Reshaping a nanobody against UDP-N-acetylglucosamine pyrophosphorylase

The target is UDP-N-acetylglucosamine pyrophosphorylase from the Terrabacteria group.

Target sequence: MHIGNFVEIKKSRLGRETKVGHFSYLGDATIGRNVNIGAGTITCNYDGVQKHPTFIGDDAFIGSDSMLIAPVRIGARAITGAGSVVNHDVPPDMLAVGAPARLRAKKR

Starting nanobody, numbered sequentially along the chain: QVQLQESGGGLVQAGGSLRLSCAAAGRTSGIHAIGWFRQAPGKEREFVGTMYWEDGSTYYADSVKGRFIISRDNAKNTVYLQMNSLKPEDTAVYYCAALVRVSNGDSIQKYWGQGTQVTVSS

Here is the predicted structure of the unmutated complex.
Amino acid sequence: MHIGNFVEIKKSRLGRETKVGHFSYLGDATIGRNVNIGAGTITCNYDGVQKHPTFIGDDAFIGSDSMLIAPVRIGARAITGAGSVVNHDVPPDMLAVGAPARLRAKKR
Amino acid sequence: QVQLQESGGGLVQAGGSLRLSCAAAGRTSGIHAIGWFRQAPGKEREFVGTMYWEDGSTYYADSVKGRFIISRDNAKNTVYLQMNSLKPEDTAVYYCAALVRVSNGDSIQKYWGQGTQVTVSS
Repeated sequence: MHIGNFVEIKKSRLGRETKVGHFSYLGDATIGRNVNIGAGTITCNYDGVQKHPTFIGDDAFIGSDSMLIAPVRIGARAITGAGSVVNHDVPPDMLAVGAPARLRAKKR
Repeated sequence: QVQLQESGGGLVQAGGSLRLSCAAAGRTSGIHAIGWFRQAPGKEREFVGTMYWEDGSTYYADSVKGRFIISRDNAKNTVYLQMNSLKPEDTAVYYCAALVRVSNGDSIQKYWGQGTQVTVSS
């Protein structure tokens, strides 16, 4: 497991081999094994009233500068495109791209 | 609630220097860190460097280490990116971002500036 500089992790669990890029915040997150968290990723876990959880499945790839709007579940092997604002669940093996993110099938 | 504005971009020959500014306005009291990112045409946005607000410590991507220096002017709420020994591959739109602690201290919000173009000619 590799954690970059200027990373804050609160009330979260990260699985083996998961890497967290610099300038990131993970709060109330449960993250599987072998996940890539791109630099500048923010779990938006507070809505102004209460905190909400984020779940990220094994082998997911979270692109740089992703904003994950909790509550949200990112399925195993899913990908978020760089710069995406993810405000809905992403099924396993799917791609979410854009702000707000739209689901796409991954190219195999 | 934080507004960021970059400035200082332009055209420069390889080997030259530019200094970018990131001015923060609005509710700046909760700033935790200021970071610089860049995005070249057809590429994903990439991390350049960051400064931790509490103690001023900095960290840089390997591609710019030794050439770029982040500093700040606390009186003006402004962070600078001094870019030296510029190369054509440094050509990109440069963005600053702020990580800001929200009330109760348990969460972070991120704010982006609009970006400034840096073009390095060979």

All structures and outcomes here are computed predictions about the binding interface, not measurements.

What does H32K/G35W/T50V/D106N do to the starting nanobody?

Result: This candidate is less likely to bind, by the model. In the parent sequence, T50 rests against target F6 and F23, while D106 forms salt bridges with target K10 and K51. Asparagine removes that charge, but the candidate cannot be placed reliably, so the cause stays open.

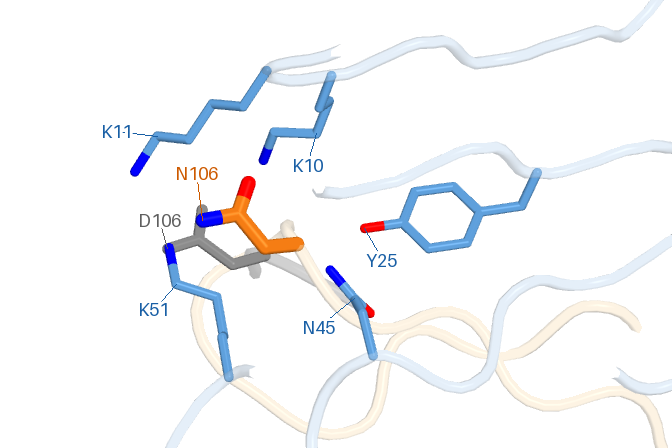
D106N, overlaid on the parent's pose, with the old side chain gray, the new one orange and target K10, Y25 and K51 blue. Each close-up shows one of several predicted models, with close polar atoms joined by dashes; the text follows the consensus of the predictions, so the two can differ.

How does I108L fare?

Result: Predicted binding is about the same, and the substitution is not kept. This CDR3 residue still leans on target Y25 and now reaches target E8, apparently to little effect.

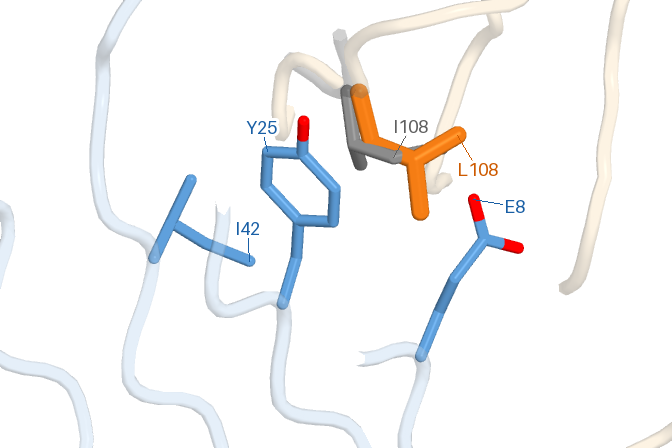
I108L beside target E8, Y25 and I42.

What about T50A/G105D?

Result: A large predicted gain makes this the parent sequence. In CDR2, the smaller A50 still touches target F6 and F23, and binder F47 now reaches both rings, suggesting a closer fit. In CDR3, D105 trades glycine's backbone hydrogen bond to target K10 for a salt bridge with target K51. Either substitution could be responsible.

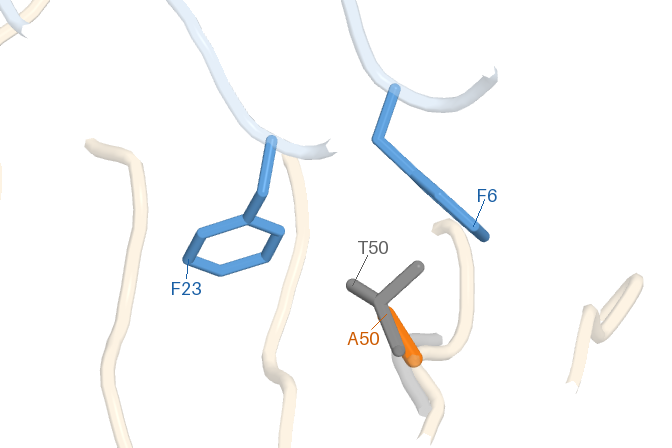
T50A beside target F6 and F23.

What happens with I34V/K110Y?

Result: The model finds this candidate far less likely to bind. CDR1 residue I34 only grazes target F23, whereas CDR3 residue K110 lies against target F23 and I42, hydrogen bonds to the backbone of G40 and pairs with D65. Tyrosine cannot supply that positive charge, a plausible cause, though there is no dependable structure to check.

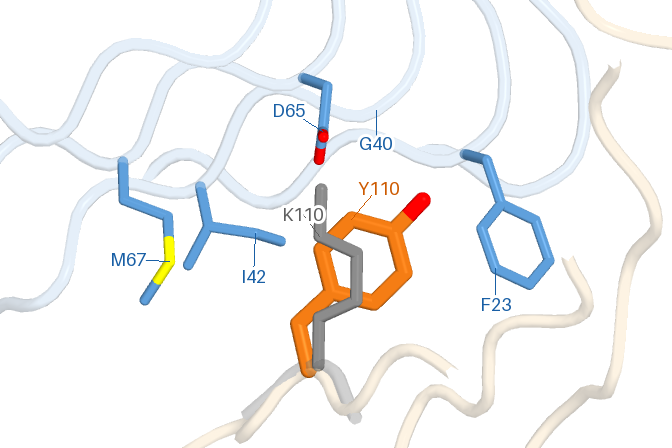
K110Y among target F23, G40, I42 and D65.

Does Y59T/D106W change the picture?

Result: It brings a predicted loss. In CDR2, T59 gains a hydrogen bond to target N5 but loses tyrosine's contact with target H22. W106 gives up the salt bridge to target K10 and makes little contact despite its bulk.

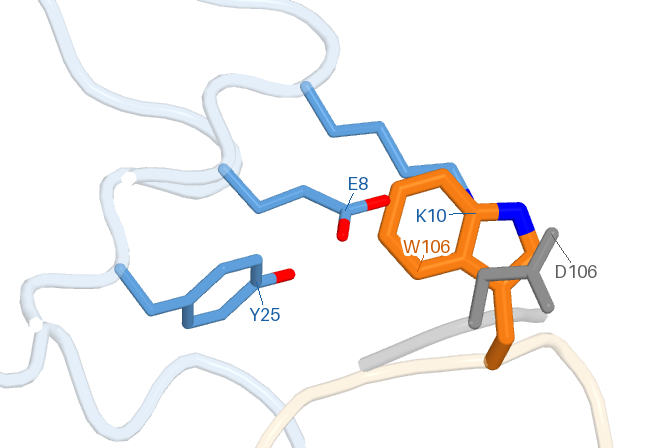
D106W near target E8, K10 and Y25.

And Y59F/D106T, at the same positions?

Result: The prediction hardly moves, so the parent sequence stays. F59 keeps the contacts with target N5, F6 and H22, suggesting that the ring matters more than its hydroxyl. T106 settles against target Y46 and K51. Binder positions 105 and 106 both lose their salt bridges, perhaps offset by the new contacts.

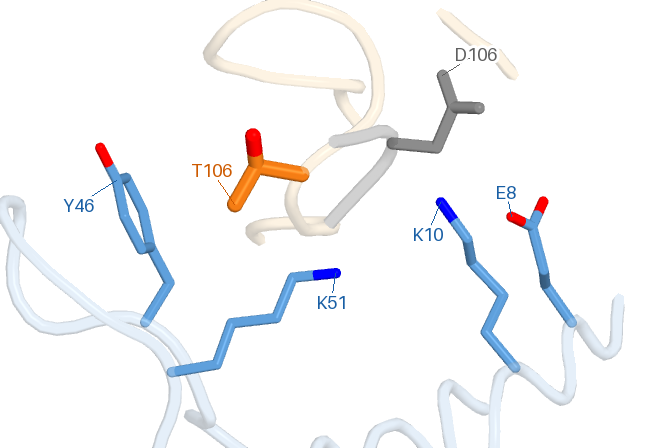
D106T near target E8, K10, Y46 and K51.

What comes of S107G/I108M?

Result: Binding becomes less likely, by the model. G107 loses most of serine's contact with target Y25, while M108 touches target E8 and Y25. Binder D106 also loses its salt bridge to target K10. The two substitutions' effects cannot be separated here.

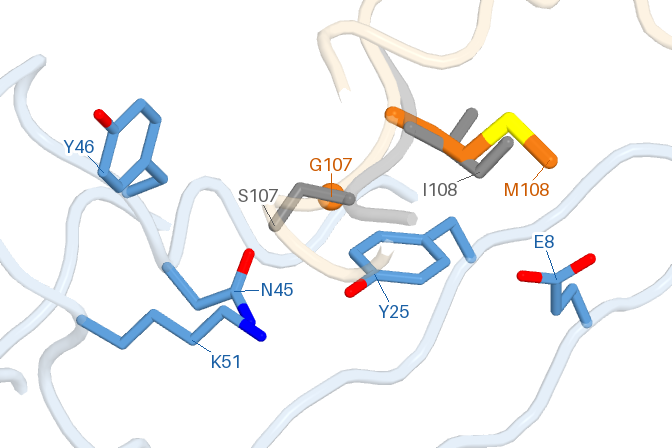
S107G/I108M with target E8, Y25 and N45.

How about S57Y/I108L?

Result: This is a predicted gain, and both substitutions carry forward. In CDR2, Y57 lies against target F6, which serine scarcely reached, and L108 again spans target E8 and Y25. Since I108L alone changed little earlier, the added aromatic contact is the likelier contributor, although S57Y is not tested alone.

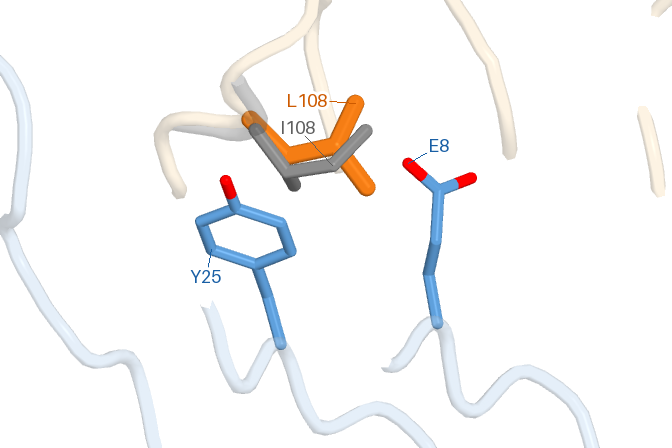
I108L beside target E8 and Y25.

What is the effect of A97G?

Result: The candidate is more likely to bind, by the model, and becomes the parent sequence. Removing a methyl group at the base of CDR3 nearly eliminates this residue's contact with target F23. The contacts do not explain the improvement, though extra room for the ring or a freer backbone might.

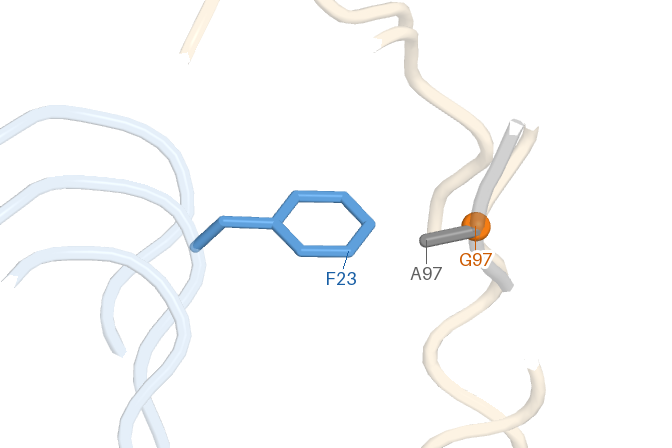
A97G beside target F23.

Where does Y52I/T58S/Y59D/L108V lead?

Result: The predicted loss is large. In CDR2, I52 still touches target F6 and S58 stays peripheral, while D59 hydrogen bonds to target N5 but loses target H22. The shorter V108 no longer reaches target E8. Removing two aromatic rings and placing a charge beside the nonpolar target F6 may be the problem.

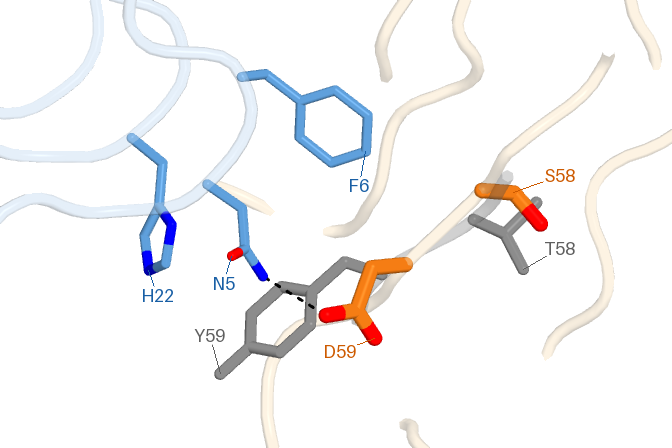
T58S/Y59D with target N5, F6 and H22.

What does M51R/Y52V do?

Result: By the model, binding is far less likely. R51, like the methionine before it, only brushes target F6. V52 still touches that ring, but binder F47 loses it. Valine may be a poor stand-in for tyrosine's broad face, or arginine may disturb CDR2 itself.

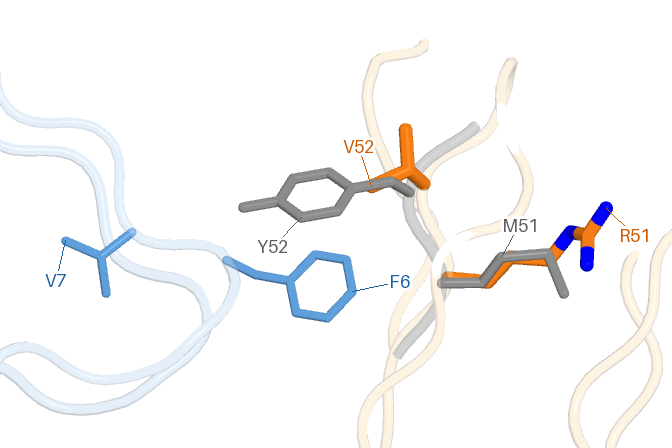
M51R/Y52V near target F6 and V7.

How does Y52M/K110F compare?

Result: It gives a large predicted loss, with no reliable placement on the target. The candidate removes both an aromatic partner of target F6 and the charge that pairs with target D65. Either could account for the outcome.

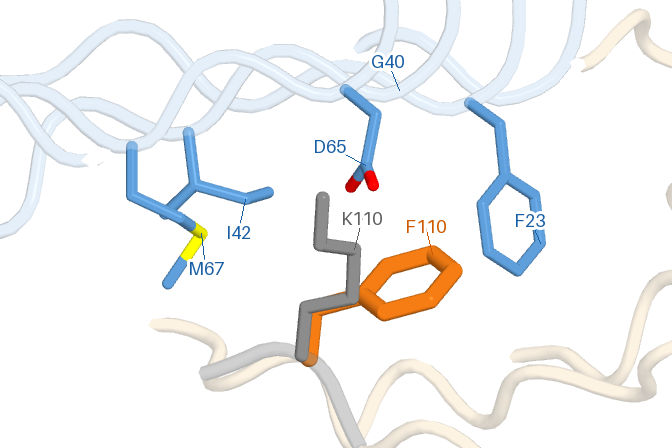
K110F, overlaid on the parent's pose, near target F23, G40, I42 and D65.

What follows from H32N/I34V/S103P/S107G?

Result: A predicted gain carries all four into the parent sequence. N32 and V34 in CDR1 remain at the fringe of the interface. In CDR3, P103 skims target Y46, G107 gives up hydrogen bonds to target Y25 and N45, and D106 loses its salt bridge to target K10. These contacts do not explain the gain, although proline and glycine may favor a useful loop shape. I34V and S107G both appeared in losing candidates, so a group's result need not apply to each member.

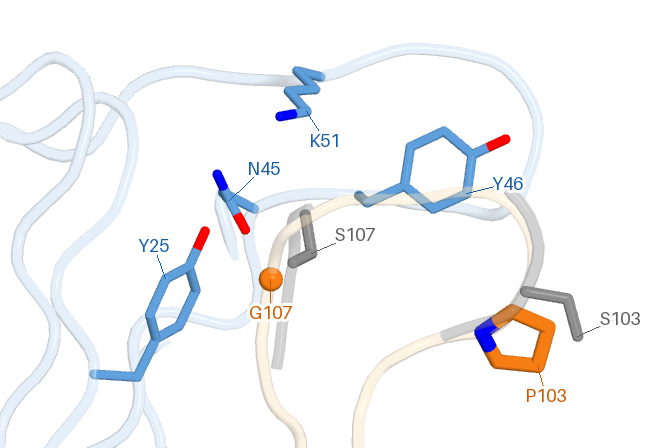
S103P/S107G with target Y25, N45, Y46 and K51.

What about Y57M/L99I?

Result: This candidate is much less likely to bind, by the model. M57 largely loses tyrosine's contact with target F6. I99 in CDR3 still meets target F23, though branching nearer the backbone may fit less well. Framework residue E44 also loses a hydrogen bond to target S64.

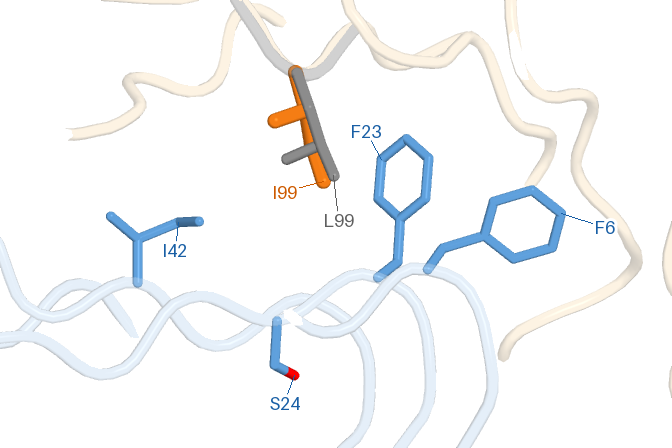
L99I among target F6, F23, S24 and I42.

What happens when A50T restores the original threonine?

Result: A large predicted loss follows. T50 touches target F6 but no longer F23, and binder F47 loses contact with F6. Binder F37 also loses target A39, and E44 a hydrogen bond to target S64. This single substitution isolates position 50 and suggests that even threonine's modest bulk keeps the surrounding framework from settling against the target.

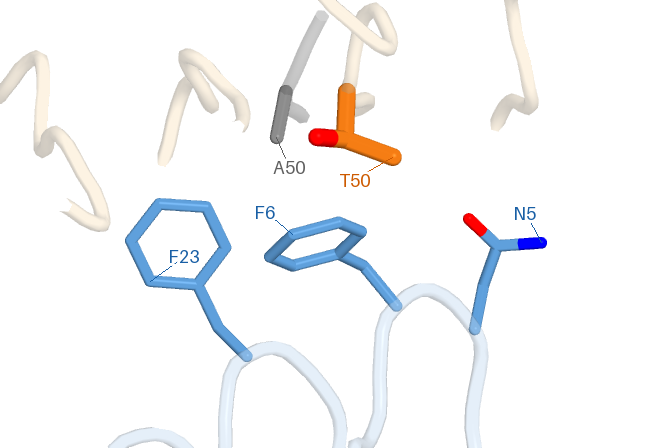
A50T beside target N5, F6 and F23.

How does G35A/Y57P turn out?

Result: The model predicts a loss. A35 in CDR1 gains contact with target F23 as binder A50 loses it, hinting at competition for space. P57 makes little contact with target F6, and binder F47 loses that ring too.

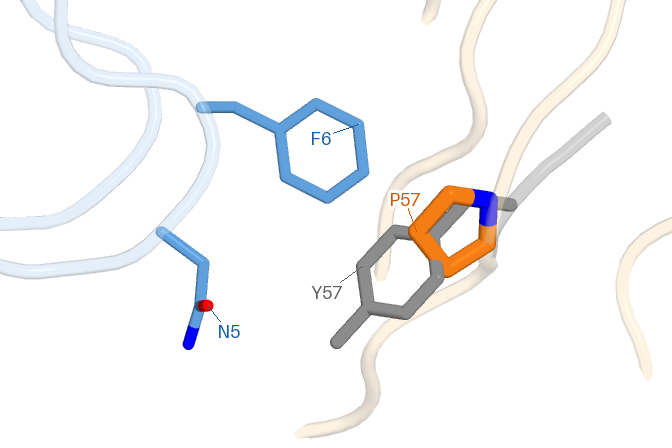
Y57P near target N5 and F6.

The best design carries H32N/I34V/T50A/S57Y/A97G/S103P/G105D/S107G/I108L. Its interface is confidently predicted, and by the model it is far more likely to bind than the starting nanobody.

Its sequence: QVQLQESGGGLVQAGGSLRLSCAAAGRTSGINAVGWFRQAPGKEREFVGAMYWEDGYTYYADSVKGRFIISRDNAKNTVYLQMNSLKPEDTAVYYCGALVRVPNDDGLQKYWGQGTQVTVSS

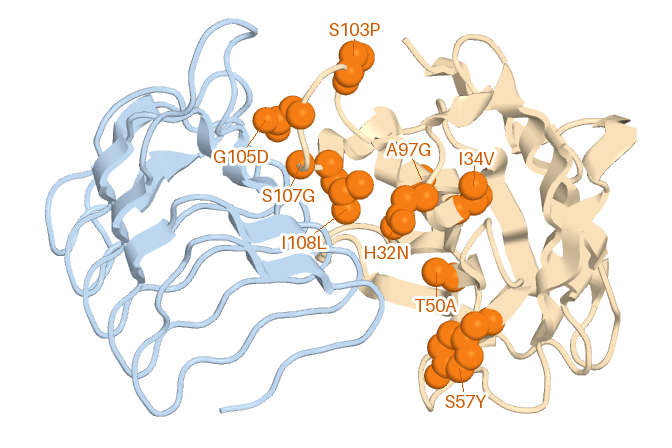
The final complex, with the target pale blue, the binder pale orange and side chains that differ from the start as orange spheres.

The predictions favor a binder that fits closely around target F6 and F23. Binder F47, Y52, Y57 and Y59 surround F6 with aromatic rings, and phenylalanine appears acceptable at 59. Binder F37 and L99 give F23 nonpolar partners. Small residues nearby have the most direct support, since single substitutions favor alanine over threonine at 50 and glycine over alanine at 97.

Around that core, the favored design matches charges. Binder K110 and R45 pair with target D65, binder R101 with target E8, and binder D105 and D106 with target K51, while binder L108 covers target Y25. Individual salt bridges from 105 and 106 seem negotiable.

The predictions argue against a larger residue at binder position 50. They also caution against replacing Y52, Y57 or K110, removing the ring at 59, or enlarging G35, although that evidence comes only from candidates with several substitutions at once.